# Side-chain edits in an antibody Fv directed at an actinomycete polyketide cyclase

The site asks a binder to cover nonpolar patches and exposed loop backbone while accommodating the acidic and basic side chains of neighbouring helices. It lies on an actinomycete protein of the polyketide cyclase/dehydrase and lipid transport family.

Target sequence: MPLVVRTISLPVPAARAWDLIGDFAAVDRWMPGIDRLELRGGPPGTPEVERVVHSGGMEFVERLVAVDDAAMRMVYSMPDPPFPIAGHQATLAVTADPGGGCTVSWSARFEADDGVVEAVDEQMGTGAFQVGLDALAKWFDRAGRTS

Starting Fv: VH: QVQLQQSGPGLVKPSGTLSLTCAVSGASSNEYIRVSWVRQSPGRGLEWIGGIDTNEFDFYSPSLKSRVTMSVDQPKNQFSLHLTSVTAADTAVYYCARDRDTNLYWGQGTLVTVSS VL: DIQLTQSPSSLSVSVGDRVTITCRASQAILGFLAWYQQKPGKAPKLLLYAASKLQSGVPSRFSGSGSGTDFTLTISSLQPEDFATYYCQHNNARVFFGGGTKVEIK

All structures and effects of edits are computed predictions, not measurements. Binder residues are marked VH or VL and numbered sequentially along each chain; unmarked residues belong to the target. Each variant is made from the running best, initially the starting Fv.

Variant 1. CDR-L1 receives lysine in place of VL Gln27, which grazes Glu118 and Glu122, and glycine in place of VL Ile29, which has no lasting target contact. Grafting these edits onto the running best greatly loosens its predicted grip, and both are dropped. No reliable binding mode emerges. Lysine would seem to suit the glutamates, and glycine may leave the loop too flexible, but their effects cannot be separated.

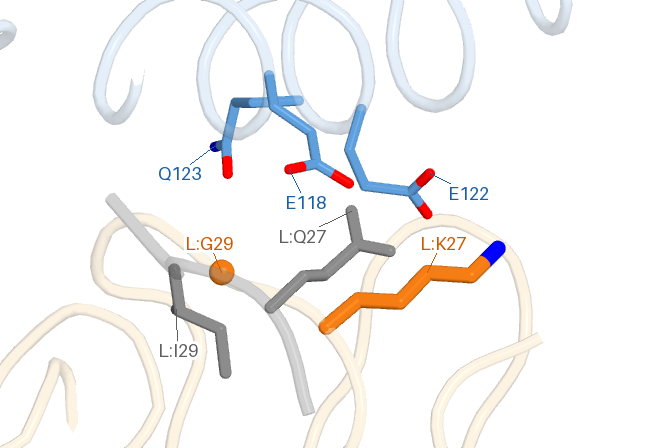
Lysine in place of VL Gln27 and glycine in place of VL Ile29 near Glu118, Glu122 and Gln123, with old side chains gray, new ones orange and target residues blue. These views use one predicted model apiece and draw its polar contacts as dashes; the text follows the consensus of the predictions, so the two can differ.

Variant 2. Phenylalanine stands in place of VH Asp58, a CDR-H2 residue that forms a salt bridge with Lys138. In this variant, predicted recognition of the target is far poorer, so aspartate stays. The Fv cannot be placed with confidence; a bulky, uncharged ring is probably a poor substitute beside the lysine.

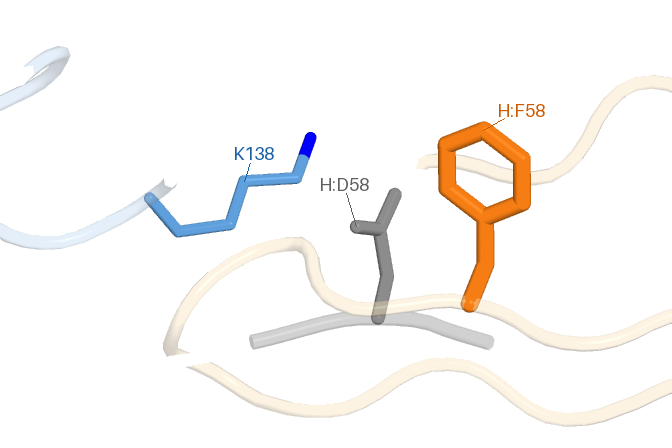
Phenylalanine in place of VH Asp58, with Lys138.

Variant 3. The edit is isoleucine in place of VH Glu56, which brushes Lys138 and Arg142 from CDR-H2. Its computed effect on binding is a large reduction, and it is discarded. The resulting pose is uncertain, but removing an acid plausibly sacrifices attraction to this basic helix.

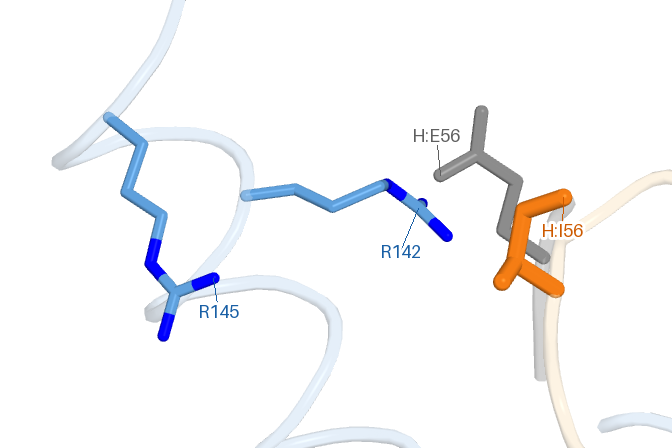
Isoleucine in place of VH Glu56, with Arg142 and Arg145.

Variant 4. Serine goes in place of VH Arg34 (CDR-H1), which skims Gly33, and tyrosine in place of VL Gly31 (CDR-L1), which skims Met58. Adding the pair improves the modelled grip, and this variant becomes the running best. The serine makes no persistent contact, while the tyrosine hydrogen-bonds to the Pro82 backbone. Elsewhere, VH Asp101 gains a hydrogen bond to the Gly57 backbone and VL Leu30 loses some packing. Either the tyrosine's reach or the removal of a bulky arginine could be responsible.

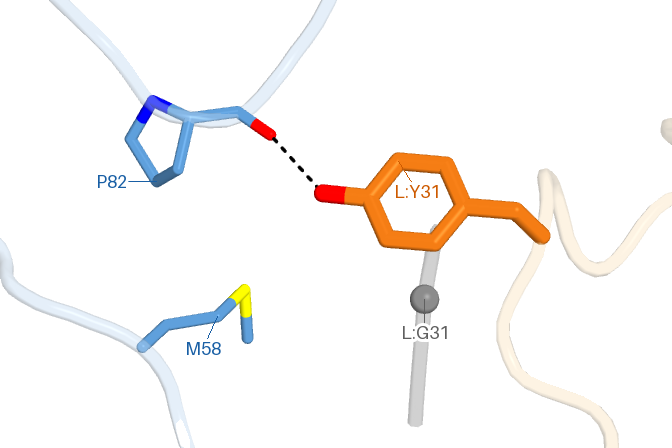
Tyrosine in place of VL Gly31, with Met58 and Pro82.

Variant 5. CDR-L3 takes phenylalanine in place of VL Asn92, which hydrogen-bonds to the backbone and side chain of Glu122 and rests against Gln123. Recognition is predicted to be much poorer, and asparagine is retained. No dependable pose results, perhaps because the larger ring cannot reproduce the amide's hydrogen bonds.

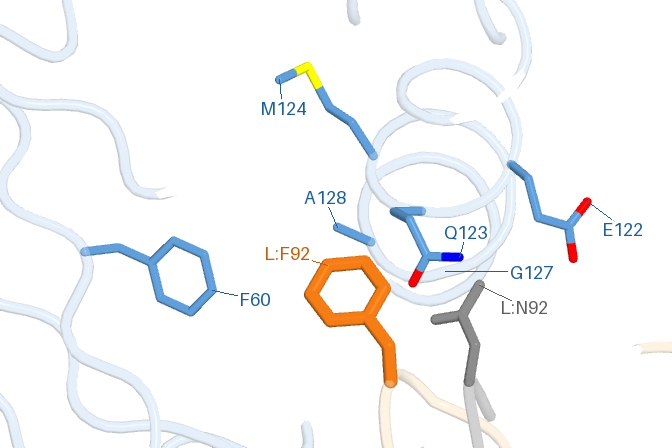
Phenylalanine in place of VL Asn92, with Phe60, Glu122, Gln123 and Gly127.

Variant 6. Proline is put in place of VH Asp53, a CDR-H2 residue in marginal contact with Pro32 and Gly33. Relative to the running best, the edit sharply reduces expected binding and is not kept. The complex has no well-defined arrangement. Proline restricts the backbone and lacks an amide hydrogen, so it may distort the loop.

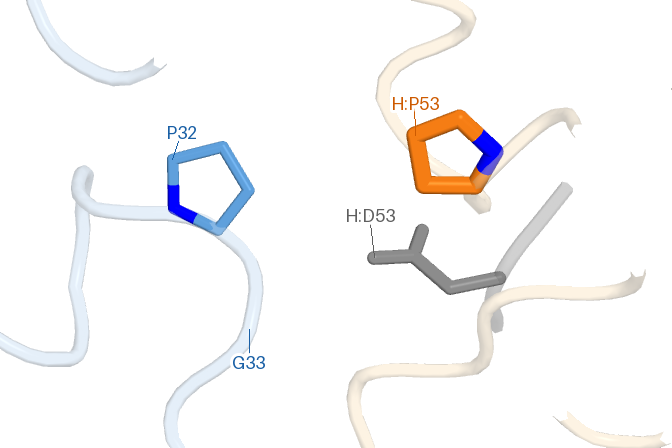
Proline in place of VH Asp53, with Pro32 and Gly33.

Variant 7. The edits are arginine in place of VH Tyr32 (CDR-H1), which lies against Gly33 and Asp35, and glutamine in place of VH Asn55 (CDR-H2), which has no regular target partner. Grafting them on greatly strengthens the predicted grip, and both are carried forward. The arginine rests on Pro32, and the glutamine just reaches Arg29, Lys138, Trp139 and Arg142. VH Glu56 gains a salt bridge with Arg145, while VH Asp58 loses its bridge with Lys138, which therefore seems dispensable here. The longer side chains may together seat VH more favorably.

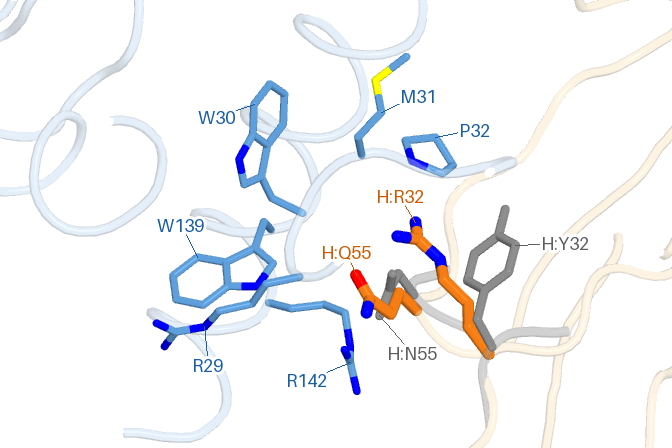
Arginine in place of VH Tyr32 and glutamine in place of VH Asn55 near Arg29, Pro32, Trp139 and Arg142, with the old binder laid onto the new pose.

Variant 8. Phenylalanine goes in place of VH Arg100 (CDR-H3), which grazes Asp35, and valine in place of VL Tyr31, which contacts Met58 and hydrogen-bonds to the Pro82 backbone. Predicted recognition is essentially unchanged, and the running best stands. The phenylalanine lies against Asp35, whereas the valine only brushes Met58. A gain may offset a loss, or neither side chain may matter much.

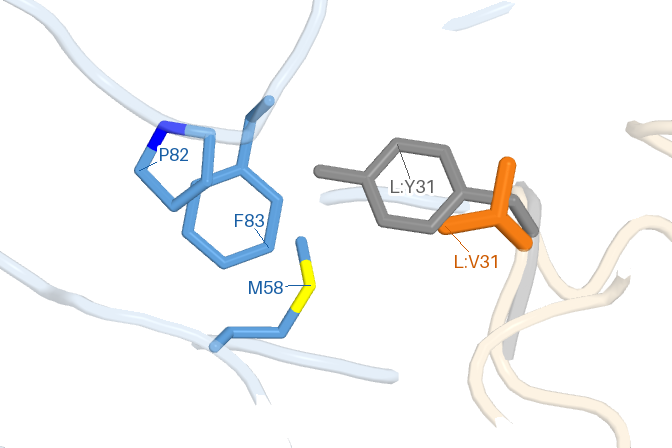
Valine in place of VL Tyr31, with Met58, Pro82 and Phe83.

Variant 9. CDR-L2 receives lysine in place of VL Ala51, which makes no consistent target contact. What this does to computed binding is improve it, and the edit joins the running best. The lysine also has no stable partner, so its own contacts do not explain the gain. The effect may be indirect: VL Ala28 and VL Leu30 gain backbone hydrogen bonds to Gln123, and VL Gln27 settles against Glu122, although VL Phe32 loses contact with Phe83 and Gln123.

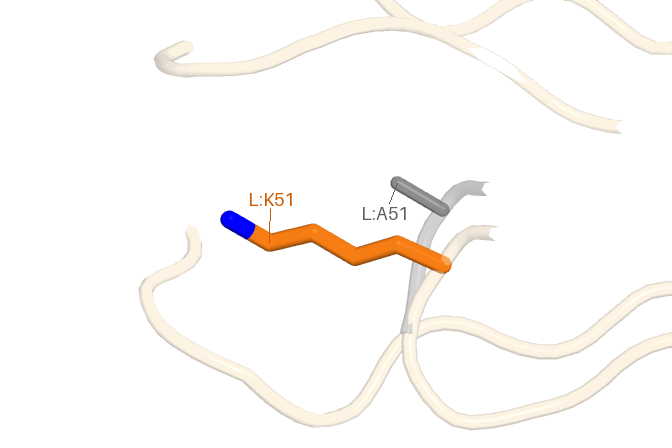
Lysine in place of VL Ala51, with no target residue near enough to draw.

Variant 10. Tryptophan stands in place of VH Thr54 (CDR-H2), which skims Arg142, and asparagine in place of VL Ala28 (CDR-L1), which has a backbone hydrogen bond to Gln123. Adding these edits loosens the modelled grip, and neither is kept. The pose shifts, leaving the tryptophan grazing Ile34 and the asparagine against Ala119. Salt bridges form to Asp28 and Lys138, but VH Arg32 leaves Pro32 and VH Glu56 loses Arg142 and Arg145. The new contacts apparently fail to repay those lost.

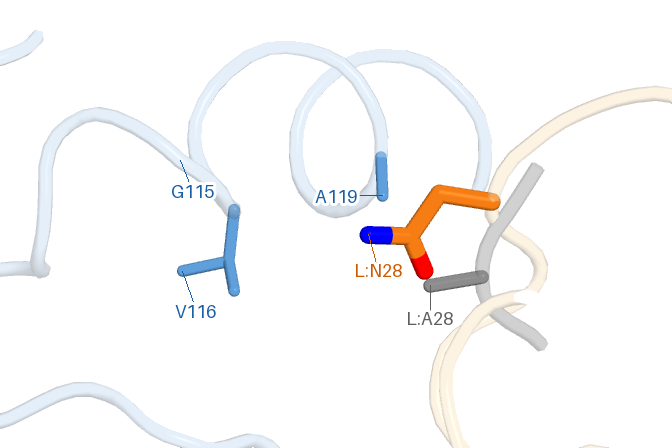
Asparagine in place of VL Ala28, with Gly115, Val116 and Ala119.

Variant 11. Serine goes in place of VH Arg32, which now hydrogen-bonds to the Trp30 backbone and rests on Pro32, and isoleucine in place of VL Ala93 (CDR-L3), which brushes Val131. In this variant, predicted recognition is far poorer, and both edits are dropped. The isoleucine fits against Thr126, Gly127 and Val131, but the serine holds no contact. VH Phe57 also loses Pro32, and VH Glu56 its salt bridge. Loss of the arginine is a plausible cause, though the bulkier isoleucine may contribute.

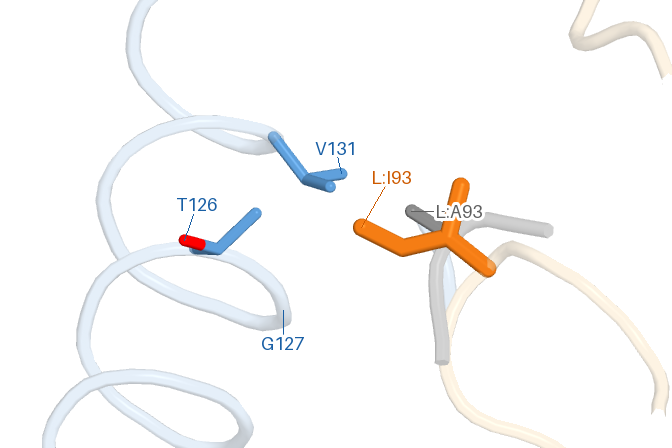
Isoleucine in place of VL Ala93, with Thr126, Gly127 and Val131.

Variant 12. Tryptophan is put in place of both VH Phe57 (CDR-H2), which nestles among Pro32, Val131, Asp134, Ala135 and Lys138, and VL Asn92, the hydrogen-bonding partner of Glu122. The expected effect on binding is a large reduction, leaving the running best unchanged. VH Trp57 keeps only Pro32 and Ala135. VL Trp92 contacts Ser55, Gln123 and Gly127 and bonds to the Gln123 backbone, but lacks the hydrogen bonds to Glu122. Either ring may be too large, and variant 5 likewise argues against an aromatic residue at VL 92.

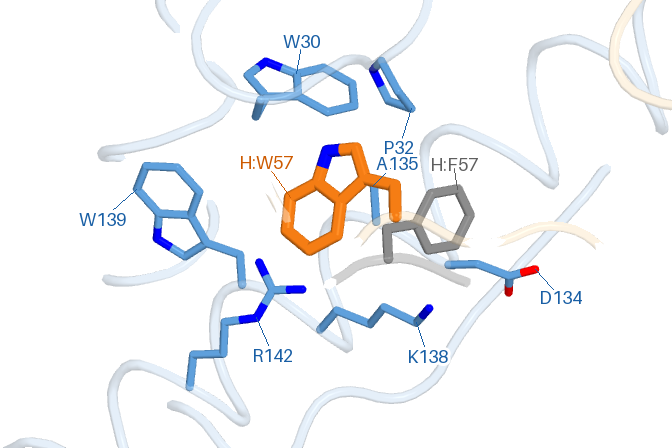
Tryptophan in place of VH Phe57, with Pro32, Asp134, Ala135 and Lys138.

Variant 13. The edits are glutamate in place of VH Phe57, which spans Pro32 and the helix around Ala135, and phenylalanine in place of framework residue VL Tyr49, which lies against Gly57. Grafting them on weakens the predicted grip, and neither is adopted. VL Phe49 contacts Gly56 and Gly57, while VH Glu57 retains only Asp134 and Ala135. Lost nonpolar contact and repulsion from Asp134 seem the likelier causes, although the edits are not tested separately.

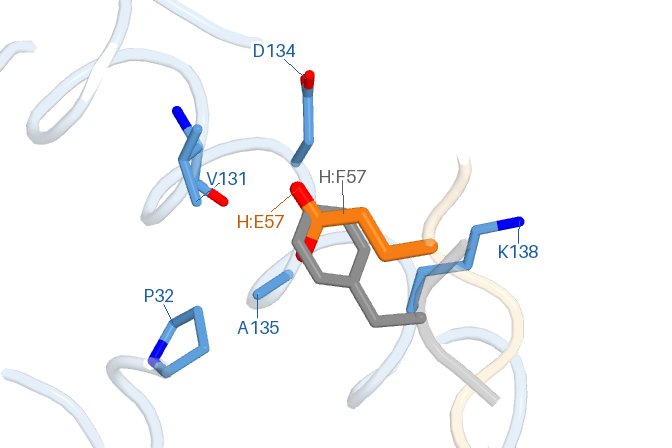
Glutamate in place of VH Phe57, with Pro32, Val131, Asp134, Ala135 and Lys138.

Variant 14. Tyrosine returns in place of VH Arg32, which engages Trp30 and Pro32, and asparagine in place of VH Gln55, which rests on Trp139 and has a backbone hydrogen bond to Arg142. Modelled recognition is far poorer, and the reversion is discarded. The tyrosine only skims Pro32 and Gly33, and the asparagine Lys138 and Arg142. As in variant 7, the pair's reach appears to matter, but each residue's share remains unresolved.

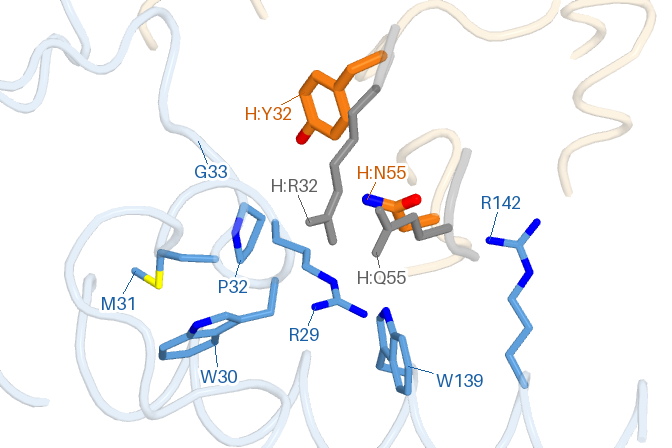
Tyrosine in place of VH Arg32 and asparagine in place of VH Gln55, with Trp30, Pro32, Trp139 and Arg142.

The overall best is variant 9, which has a confidently modelled interface and is predicted to bind far better than the starting Fv. It carries VH Arg32, VH Ser34, VH Gln55, VL Tyr31 and VL Lys51.

Final Fv: VH: QVQLQQSGPGLVKPSGTLSLTCAVSGASSNERISVSWVRQSPGRGLEWIGGIDTQEFDFYSPSLKSRVTMSVDQPKNQFSLHLTSVTAADTAVYYCARDRDTNLYWGQGTLVTVSS VL: DIQLTQSPSSLSVSVGDRVTITCRASQAILYFLAWYQQKPGKAPKLLLYAKSKLQSGVPSRFSGSGSGTDFTLTISSLQPEDFATYYCQHNNARVFFGGGTKVEIK

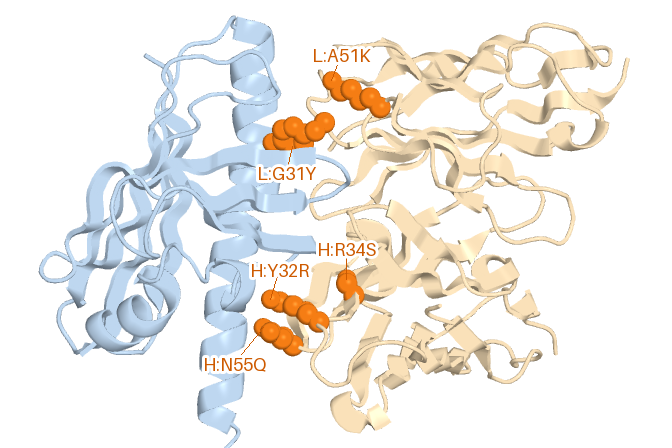
The whole final complex, with the target pale blue, the binder pale orange and side chains that differ from the start as orange spheres.

In VH, the predictions favor phenylalanine at position 57, between the target's Pro32 and Ala135, and acids at 56 and 58 toward the basic residues Lys138, Arg142 and Arg145. They also favor the long polar pair VH Arg32 and VH Gln55, which reach the Trp30 backbone and Trp139. In VL, they favor a small amide at 92 to hydrogen-bond with Glu122 and, for no evident direct reason, lysine at 51. Nonpolar and aromatic side chains at VL 30 to 32 cover Met58, Phe60 and Phe83, though VL 31 may tolerate a smaller one.

The predictions disfavor hydrophobic replacements for VH Glu56 and VH Asp58, proline at VH 53 and aromatic rings at VL 92. On the weaker evidence of paired edits, they also disfavor glycine at VL 29, serine at VH 32, and a larger or acidic residue at VH 57.